Reviewing side-chain swaps in a minibinder against an FeoA-like domain

The target is a ferrous iron transporter FeoA-like domain-containing protein from Actinomycetes, and the binder is a 91-residue minibinder. The site poses a mixed chemical problem: greasy side chains lie among several arginines and a few acids, so a binder has to bury oil without leaving charge unanswered.

Target sequence: MGSSAVVSRLCADADPSAARRFFDLGFAPGAEVVAVRRAPMRGPVVVRVAGYEIALRRRQADCIKVIAAG
Starting binder sequence: SGSDELKSILRRIELLDGGIEHESNLDPVYKYIEQDDPNAIYIILPMKDRKTAERIARKNRKEIIEALKKIFPDDKVDLEAVGNDLIIAIQ

Computed backbone of the complex, before any changes:
Amino acid sequence: MGSSAVVSRLCADADPSAARRFFDLGFAPGAEVVAVRRAPMRGPVVVRVAGYEIALRRRQADCIKVIAAG
Amino acid sequence: SGSDELKSILRRIELLDGGIEHESNLDPVYKYIEQDDPNAIYIILPMKDRKTAERIARKNRKEIIEALKKIFPDDKVDLEAVGNDLIIAIQ
């Protein structure tokens, strides 16, 4: 069972263009994000959002603020 | 919205592959990402097989990139076949 979270906000103040990019990719506030797989150590993370899978580096994931689902 | 347009584009790509969901082999994808641009974000689209991913990345490249650039006009958009996946890179 993969861990899931809900997007609470994006890094719109710190990096508005990254926030817009993630929003258009489906990381809108309220969207469910499910971790599909993590590469070993500091490698990329694959998550499922909006019905498709996205790979991003952990540094990039800092833009996506989440809260645990339930 | 941009997310709705993206969903529509991805569905059209799935139809080029026959409209059936497939499973990714993520090991080659991780290797590709580690050697690529550190600022890129990737959409992973599993295809039927490697030949199908390569064919779409070559034959439908212009059409797909043009559609994606409407959603991401300020970003670099690229399309590659990696393993059996079609990979969309956005940065």

On the target, F22, L25, P44, V46 and Y52 supply most of the grease, R21, R37, R57 and R59 the positive charge, and D24 and E53 the acid. The starting binder laid L6 and L10 of its first helix on Y52, set Y30 and I33 of its second helix near P44, and ran its first strand, residues 41 to 44, along the target's E53 and A55. Structures and outcomes here were computed, not measured: each effect came from comparing a structure prediction model's interface scores. Whether any of these designs really binds is unknown. Each candidate was compared with the incumbent, the best design so far.

Under F72W/I90Y, predicted binding to the target was unaffected, and the incumbent stayed. F72, in a loop, had packed on the target's R21, D24 and L25; W72 kept only L25. On the third strand, Y90 held I90's contact with R21 and added L25. One aromatic had replaced another at 72, which may be why little changed overall.

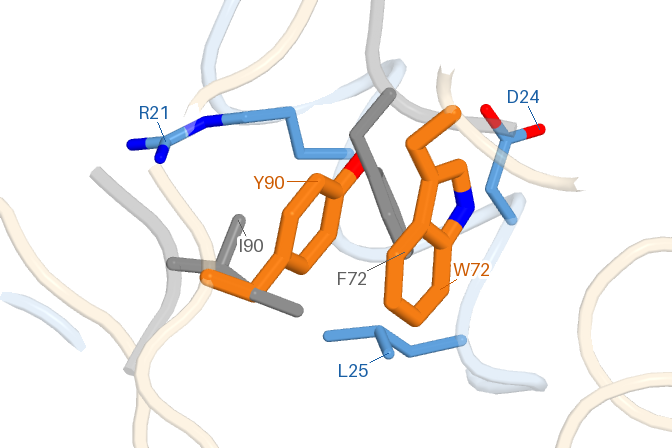
Close-up of F72W/I90Y, with the old side chains gray, the new ones orange and the target's R21, D24 and L25 blue. Here and below, any dashes link polar atoms that lie close in one sampled model; a bond that most other predictions lack is treated as absent in the text.

The predicted outcome for L6M/I44E, with the incumbent as the point of comparison, was a heavy loss, so the swaps were dropped. On the first strand, I44 had packed on the target's V46 and A55. E44 kept A55 and the backbone hydrogen bond with E53 but lost V46, while M6 on the first helix kept Y52 and lost L25. A charged side chain probably suited the greasy spot at 44 poorly, though the two swaps were not separated.

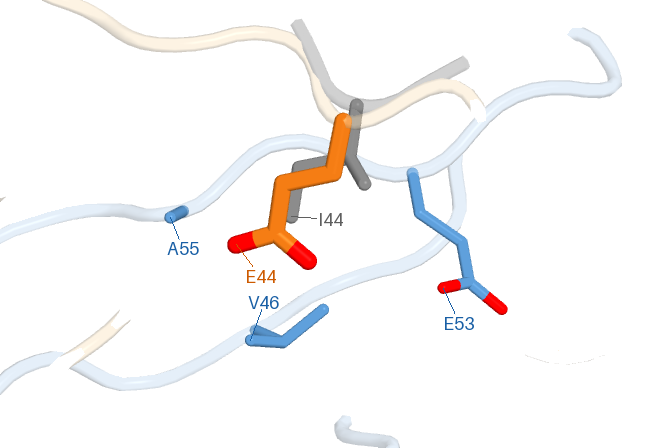
Close-up of I44E beside the target's V46, E53 and A55.

For the S24N/I44V variant, predicted affinity declined, and the incumbent stayed. S24, in a loop, had only grazed the target's E53, and N24 made no lasting contact. V44 kept the strand's backbone hydrogen bond with E53 but no longer packed on V46 or A55. Valine is greasy but smaller than isoleucine, so it may have reached too little of the target; again, the pair was tested together.

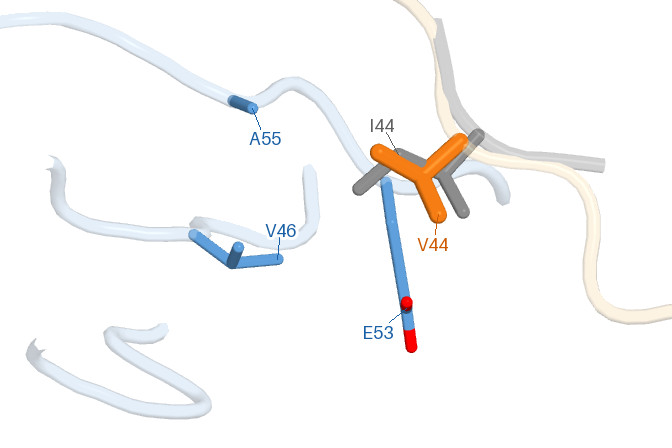
Close-up of I44V beside the target's V46, E53 and A55.

L26Y/N39D left the binder a stronger one by prediction, and this candidate became the incumbent. Both residues sit in loops. L26 had packed on the target's R37 and V46; Y26 kept both, and added packing and a hydrogen bond to E53. N39's hydrogen bond to R59 became a salt bridge from D39, and the backbone bond to Q60 remained. Both swaps added a polar or charged contact that plausibly helped, but their shares are unknown.

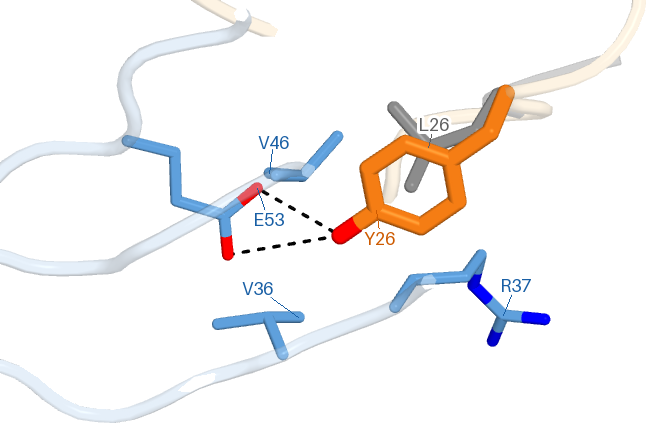
Close-up of L26Y with the target's V36, R37, V46 and E53.

G2N seemed to leave predicted affinity intact, so the incumbent was kept. At the start of the first helix, G2 had merely brushed the target's D24, whereas N2 packed on it. The neighboring S3 lost its backbone hydrogen bond with the same residue, so a new contact may simply have paid for an old one.

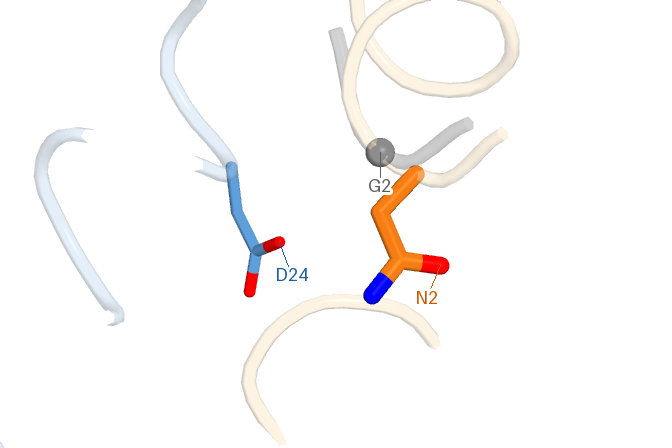
Close-up of G2N at the target's D24.

Status of Y26V/D27S: predicted affinity diminished versus the incumbent, which stayed in place. Y26 had packed on the target's R37, V46 and E53 and hydrogen-bonded to E53; V26 kept only R37. D27, at the start of the second helix, had no lasting contact before or after the change to serine. The smaller, nonpolar valine could not replace tyrosine's polar contact, a likely factor, although D27S was not tested alone.

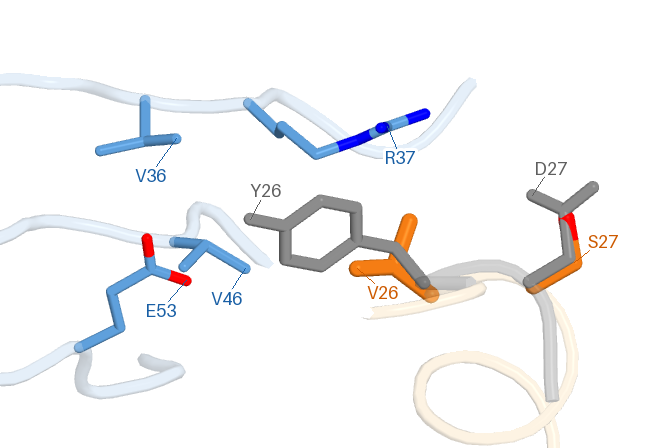
Close-up of Y26V/D27S with the target's V36, R37, V46 and E53.

Under I33Q, predicted binding to the target was worse, and the swap was not carried forward. I33, in the second helix, had packed on the target's P44, with its backbone hydrogen-bonded to R57. Q33 held neither, and Y26 lost its packing on R37 and V46 and its hydrogen bond to E53. A polar side chain was probably a poor substitute for grease against P44.

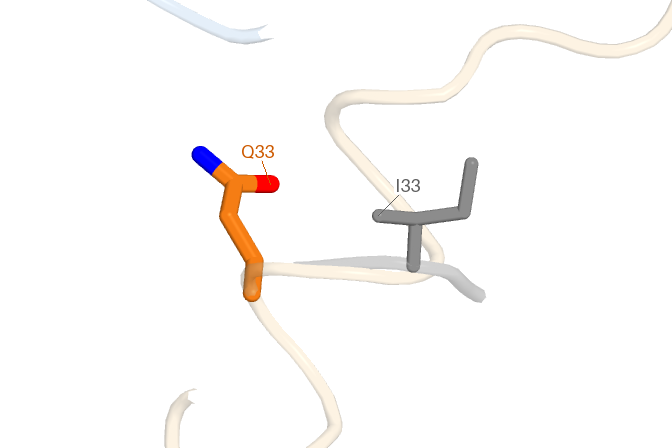
Close-up of I33Q, with the old binder laid onto the new pose and no target residue close enough to be drawn.

The predicted outcome for P38Y, with the incumbent as the point of comparison, was a wash, so the incumbent stood. P38, in the loop before the first strand, had met the target's R57 and R59 through its backbone; Y38 kept only the R57 bond. D39 gained a hydrogen bond to Q60, which may have offset some of the loss. The new ring itself made no recorded contact.

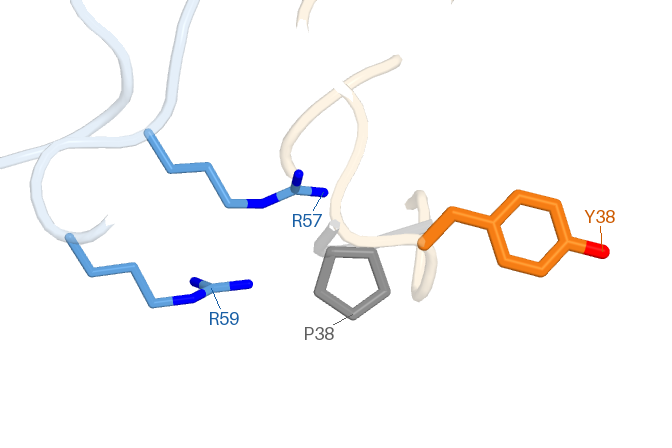
Close-up of P38Y near the target's R57 and R59.

For the I33D variant, predicted affinity declined, leaving the incumbent unchanged. D33 lost both the packing on the target's P44 and the backbone hydrogen bond to R57, and Y26 again let go of R37, V46 and its hydrogen bond to E53. Aspartate is small and charged, a likely mismatch for a contact that had been greasy.

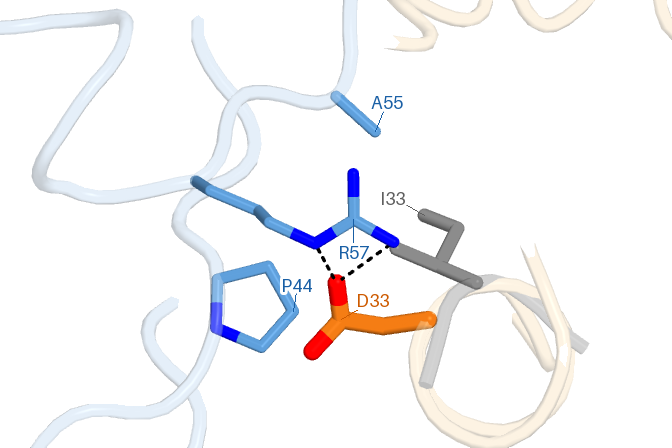
Close-up of I33D near the target's P44, A55 and R57.

I41W/I43M left the binder a much weaker one by prediction, and neither swap was kept. Both positions lie on the first strand. W41 kept I41's packing on the target's R21, F22 and L25 and added L56 and Q60. M43 stayed on L25 but exchanged I54 for Y52. The contacts do not explain so large a drop, and the pair was not split.

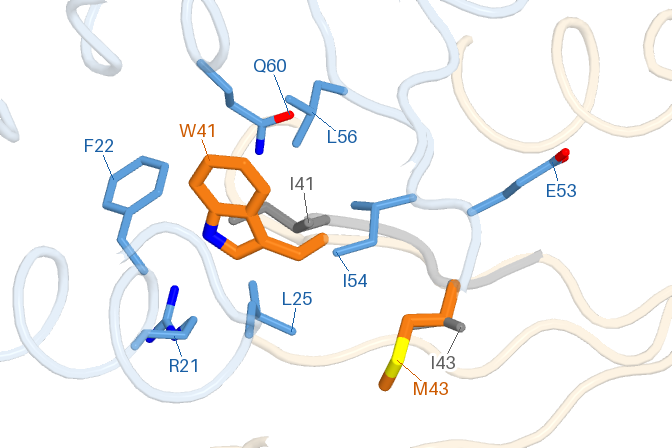
Close-up of I41W/I43M among the target's R21, F22, L25, E53, I54, L56 and Q60.

D39E/D74W seemed to leave predicted affinity intact, and the incumbent stayed. E39 lost the salt bridge with the target's R59 but kept the backbone hydrogen bond to Q60. Residue 74, in another loop, only skimmed R20 either way. Glutamate carries the same charge as aspartate, which may be why the exchange was tolerated.

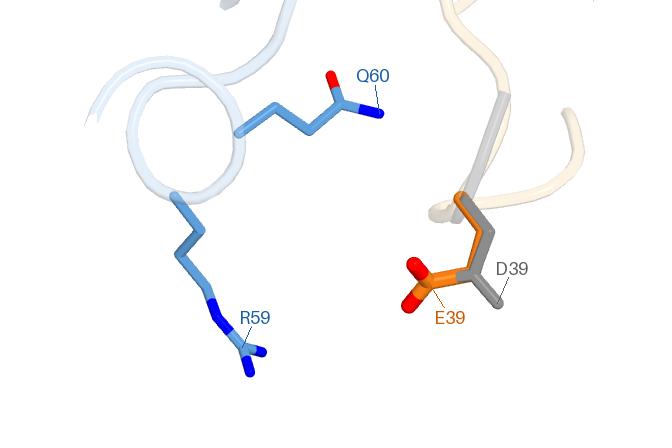
Close-up of D39E near the target's R59 and Q60.

Status of I33E/F72I: predicted affinity greatly diminished versus the incumbent, which was retained. E33 lost the packing on the target's P44 and the backbone bond to R57, and Y26 lost much of its hold as well. I72 gave up F72's packing on D24 and L25. Charge at 33 is a plausible cause, but the share owed to residue 72 cannot be told.

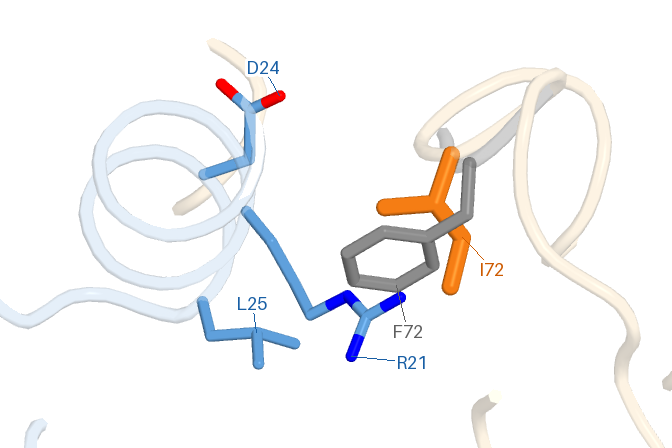
Close-up of F72I near the target's R21, D24 and L25.

Under Y26Q, predicted binding to the target was worse, so tyrosine stayed. Q26 still packed on the target's R37 and V46 and kept a hydrogen bond to E53, losing only its packing on E53. D27 even gained a salt bridge with R37. With so much preserved, the missing aromatic ring is the likeliest reason.

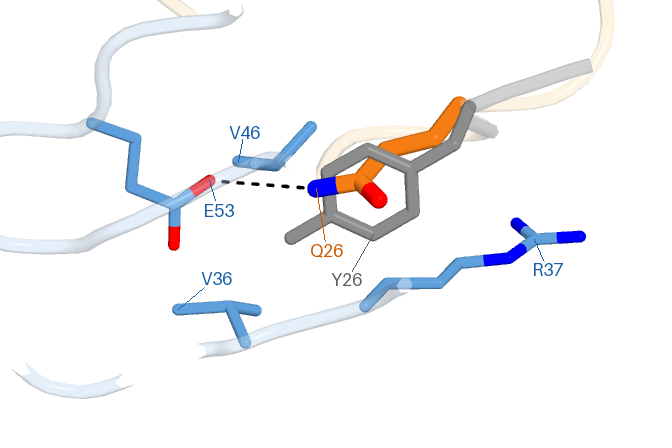
Close-up of Y26Q with the target's V36, R37, V46 and E53.

The predicted outcome for Y30F, with the incumbent as the point of comparison, was a gain, and F30 was carried forward. In the starting model, Y30 in the second helix had hydrogen-bonded to the backbone of the target's R37, but the incumbent no longer showed that bond. F30 kept the packing on R37, A39 and P44 and added R38 and V46. Losing a polar group with no visible partner probably suited this greasy contact.

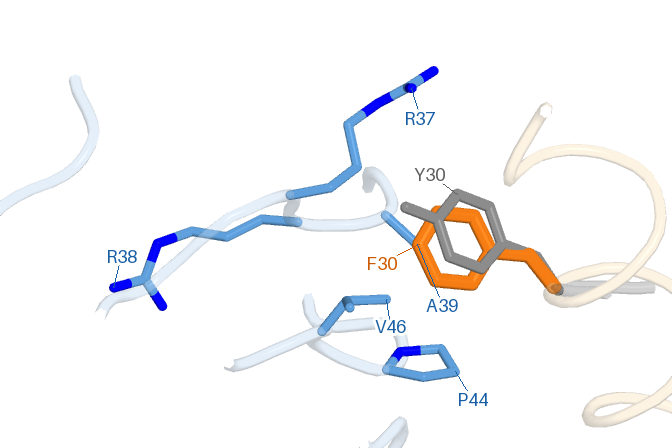
Close-up of Y30F against the target's R37, R38, A39, P44 and V46.

For the I33V variant, predicted affinity held steady, and the incumbent kept its isoleucine. V33 packed on the target's P44 and R57 as I33 had, and its backbone still hydrogen-bonded to R57. Both side chains are greasy and similar in shape, which fits the even result.

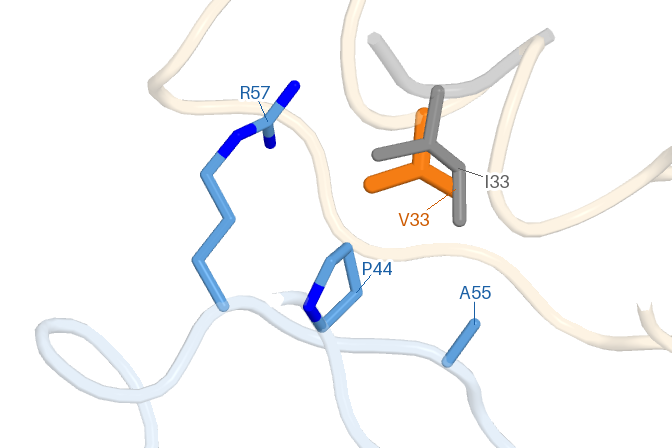
Close-up of I33V near the target's P44, A55 and R57.

F72M left the binder an equally good one by prediction, so the incumbent was unchanged. M72 lost the packing on the target's D24 and only touched the edge of L25, and I43 let go of L25 too. These losses would suggest a penalty, so the contacts do not account for the result.

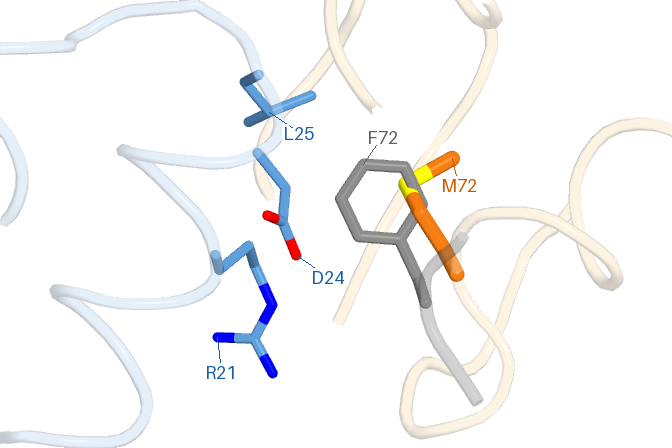
Close-up of F72M near the target's R21, D24 and L25.

I33G seemed to diminish predicted affinity severely, and it was not adopted. G33 only grazed the target's R57, losing the packing on P44 and the backbone hydrogen bond. Y26 also lost its packing on V36 and R37 and its hydrogen bond to E53. Glycine has no side chain to fill the space, the simplest likely reason.

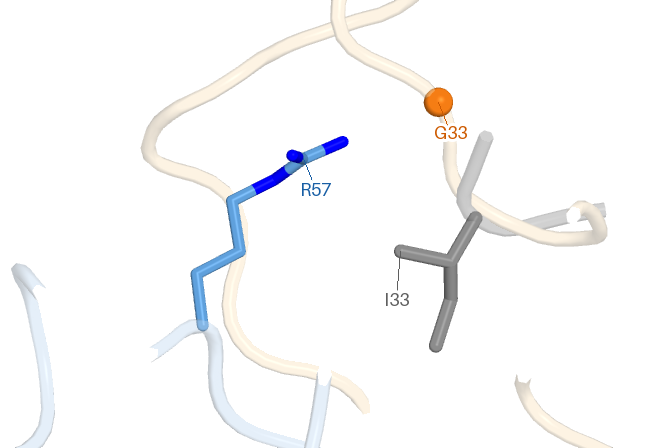
Close-up of I33G at the target's R57, with the old binder laid onto the new pose.

Status of G2N/P38E: predicted affinity improved over the incumbent, and both swaps were carried forward. N2 packed on the target's D24 and hydrogen-bonded to it, while S3 lost its backbone bond there. E38 kept the backbone bond to R57 but not the one to R59, and D39 gained a hydrogen bond to Q60. Negative charge near the arginines may have helped, but G2N alone had been neutral in an earlier incumbent, and P38E was never tested alone.

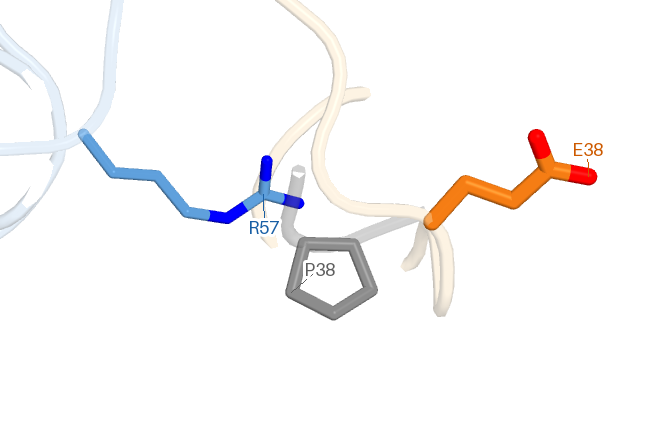
Close-up of P38E near the target's R57.

Under Q91Y, predicted binding to the target was unaffected, and the incumbent stayed. Q91, at the end of the third strand, had only brushed the target's R21, and Y91 made no lasting contact. With so little at stake there, a neutral result is unsurprising.

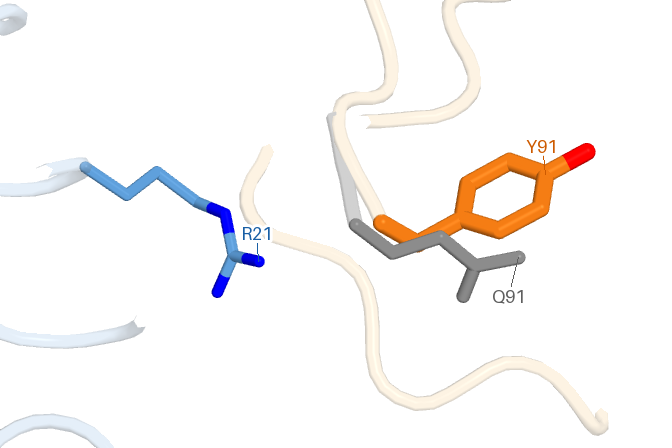
Close-up of Q91Y near the target's R21.

The overall best was therefore the design carrying G2N, L26Y, Y30F, P38E and N39D, with a predicted interface far stronger than the starting one.

Final binder sequence: SNSDELKSILRRIELLDGGIEHESNYDPVFKYIEQDDEDAIYIILPMKDRKTAERIARKNRKEIIEALKKIFPDDKVDLEAVGNDLIIAIQ

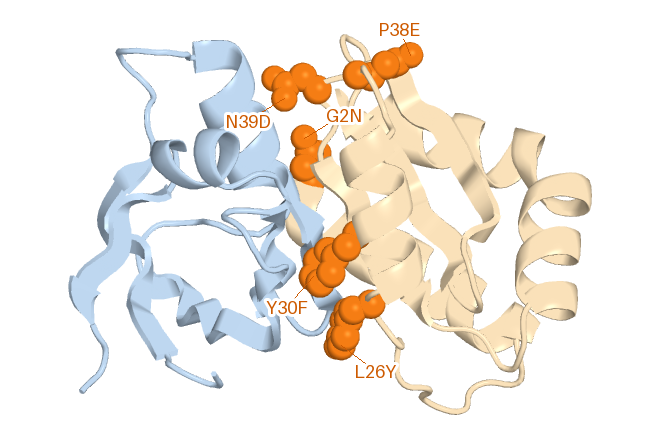
The whole final complex, with the target pale blue, the binder pale orange and the side chains that differ from the start shown as orange spheres.

For this target, the predictions favor a greasy core with polar groups placed at its edges. Position 33 gave the clearest lesson: isoleucine and valine served equally well against P44 and R57, while glutamine, aspartate and glycine each cost predicted affinity, and glutamate fared badly alongside F72I. Position 30 favored phenylalanine over tyrosine. Position 26 favored tyrosine, an aromatic that could also hydrogen-bond to E53; glutamine was worse alone, and valine was worse alongside D27S.

On the first strand, isoleucine at 44 looks worth keeping, since valine and glutamate both lost the contact with V46 in losing pairs. Isoleucines at 41 and 43 are also the safer choice, though their replacements were tried only together. An acid at 39 suits the ground near R59 and Q60: aspartate arrived in a winning pair, and glutamate was tolerated in a neutral one. Glutamate at 38 and asparagine at 2 won together, so their separate worth remains open.

Position 72 accepted methionine alone, and tryptophan alongside I90Y, so it seems forgiving; position 91 mattered little. The things to avoid are charge, polarity or empty space at 33, and loss of the aromatic ring at 26. L10, which packs on Y52, and D75, which forms a salt bridge with R21, were never varied, so their importance is still untested.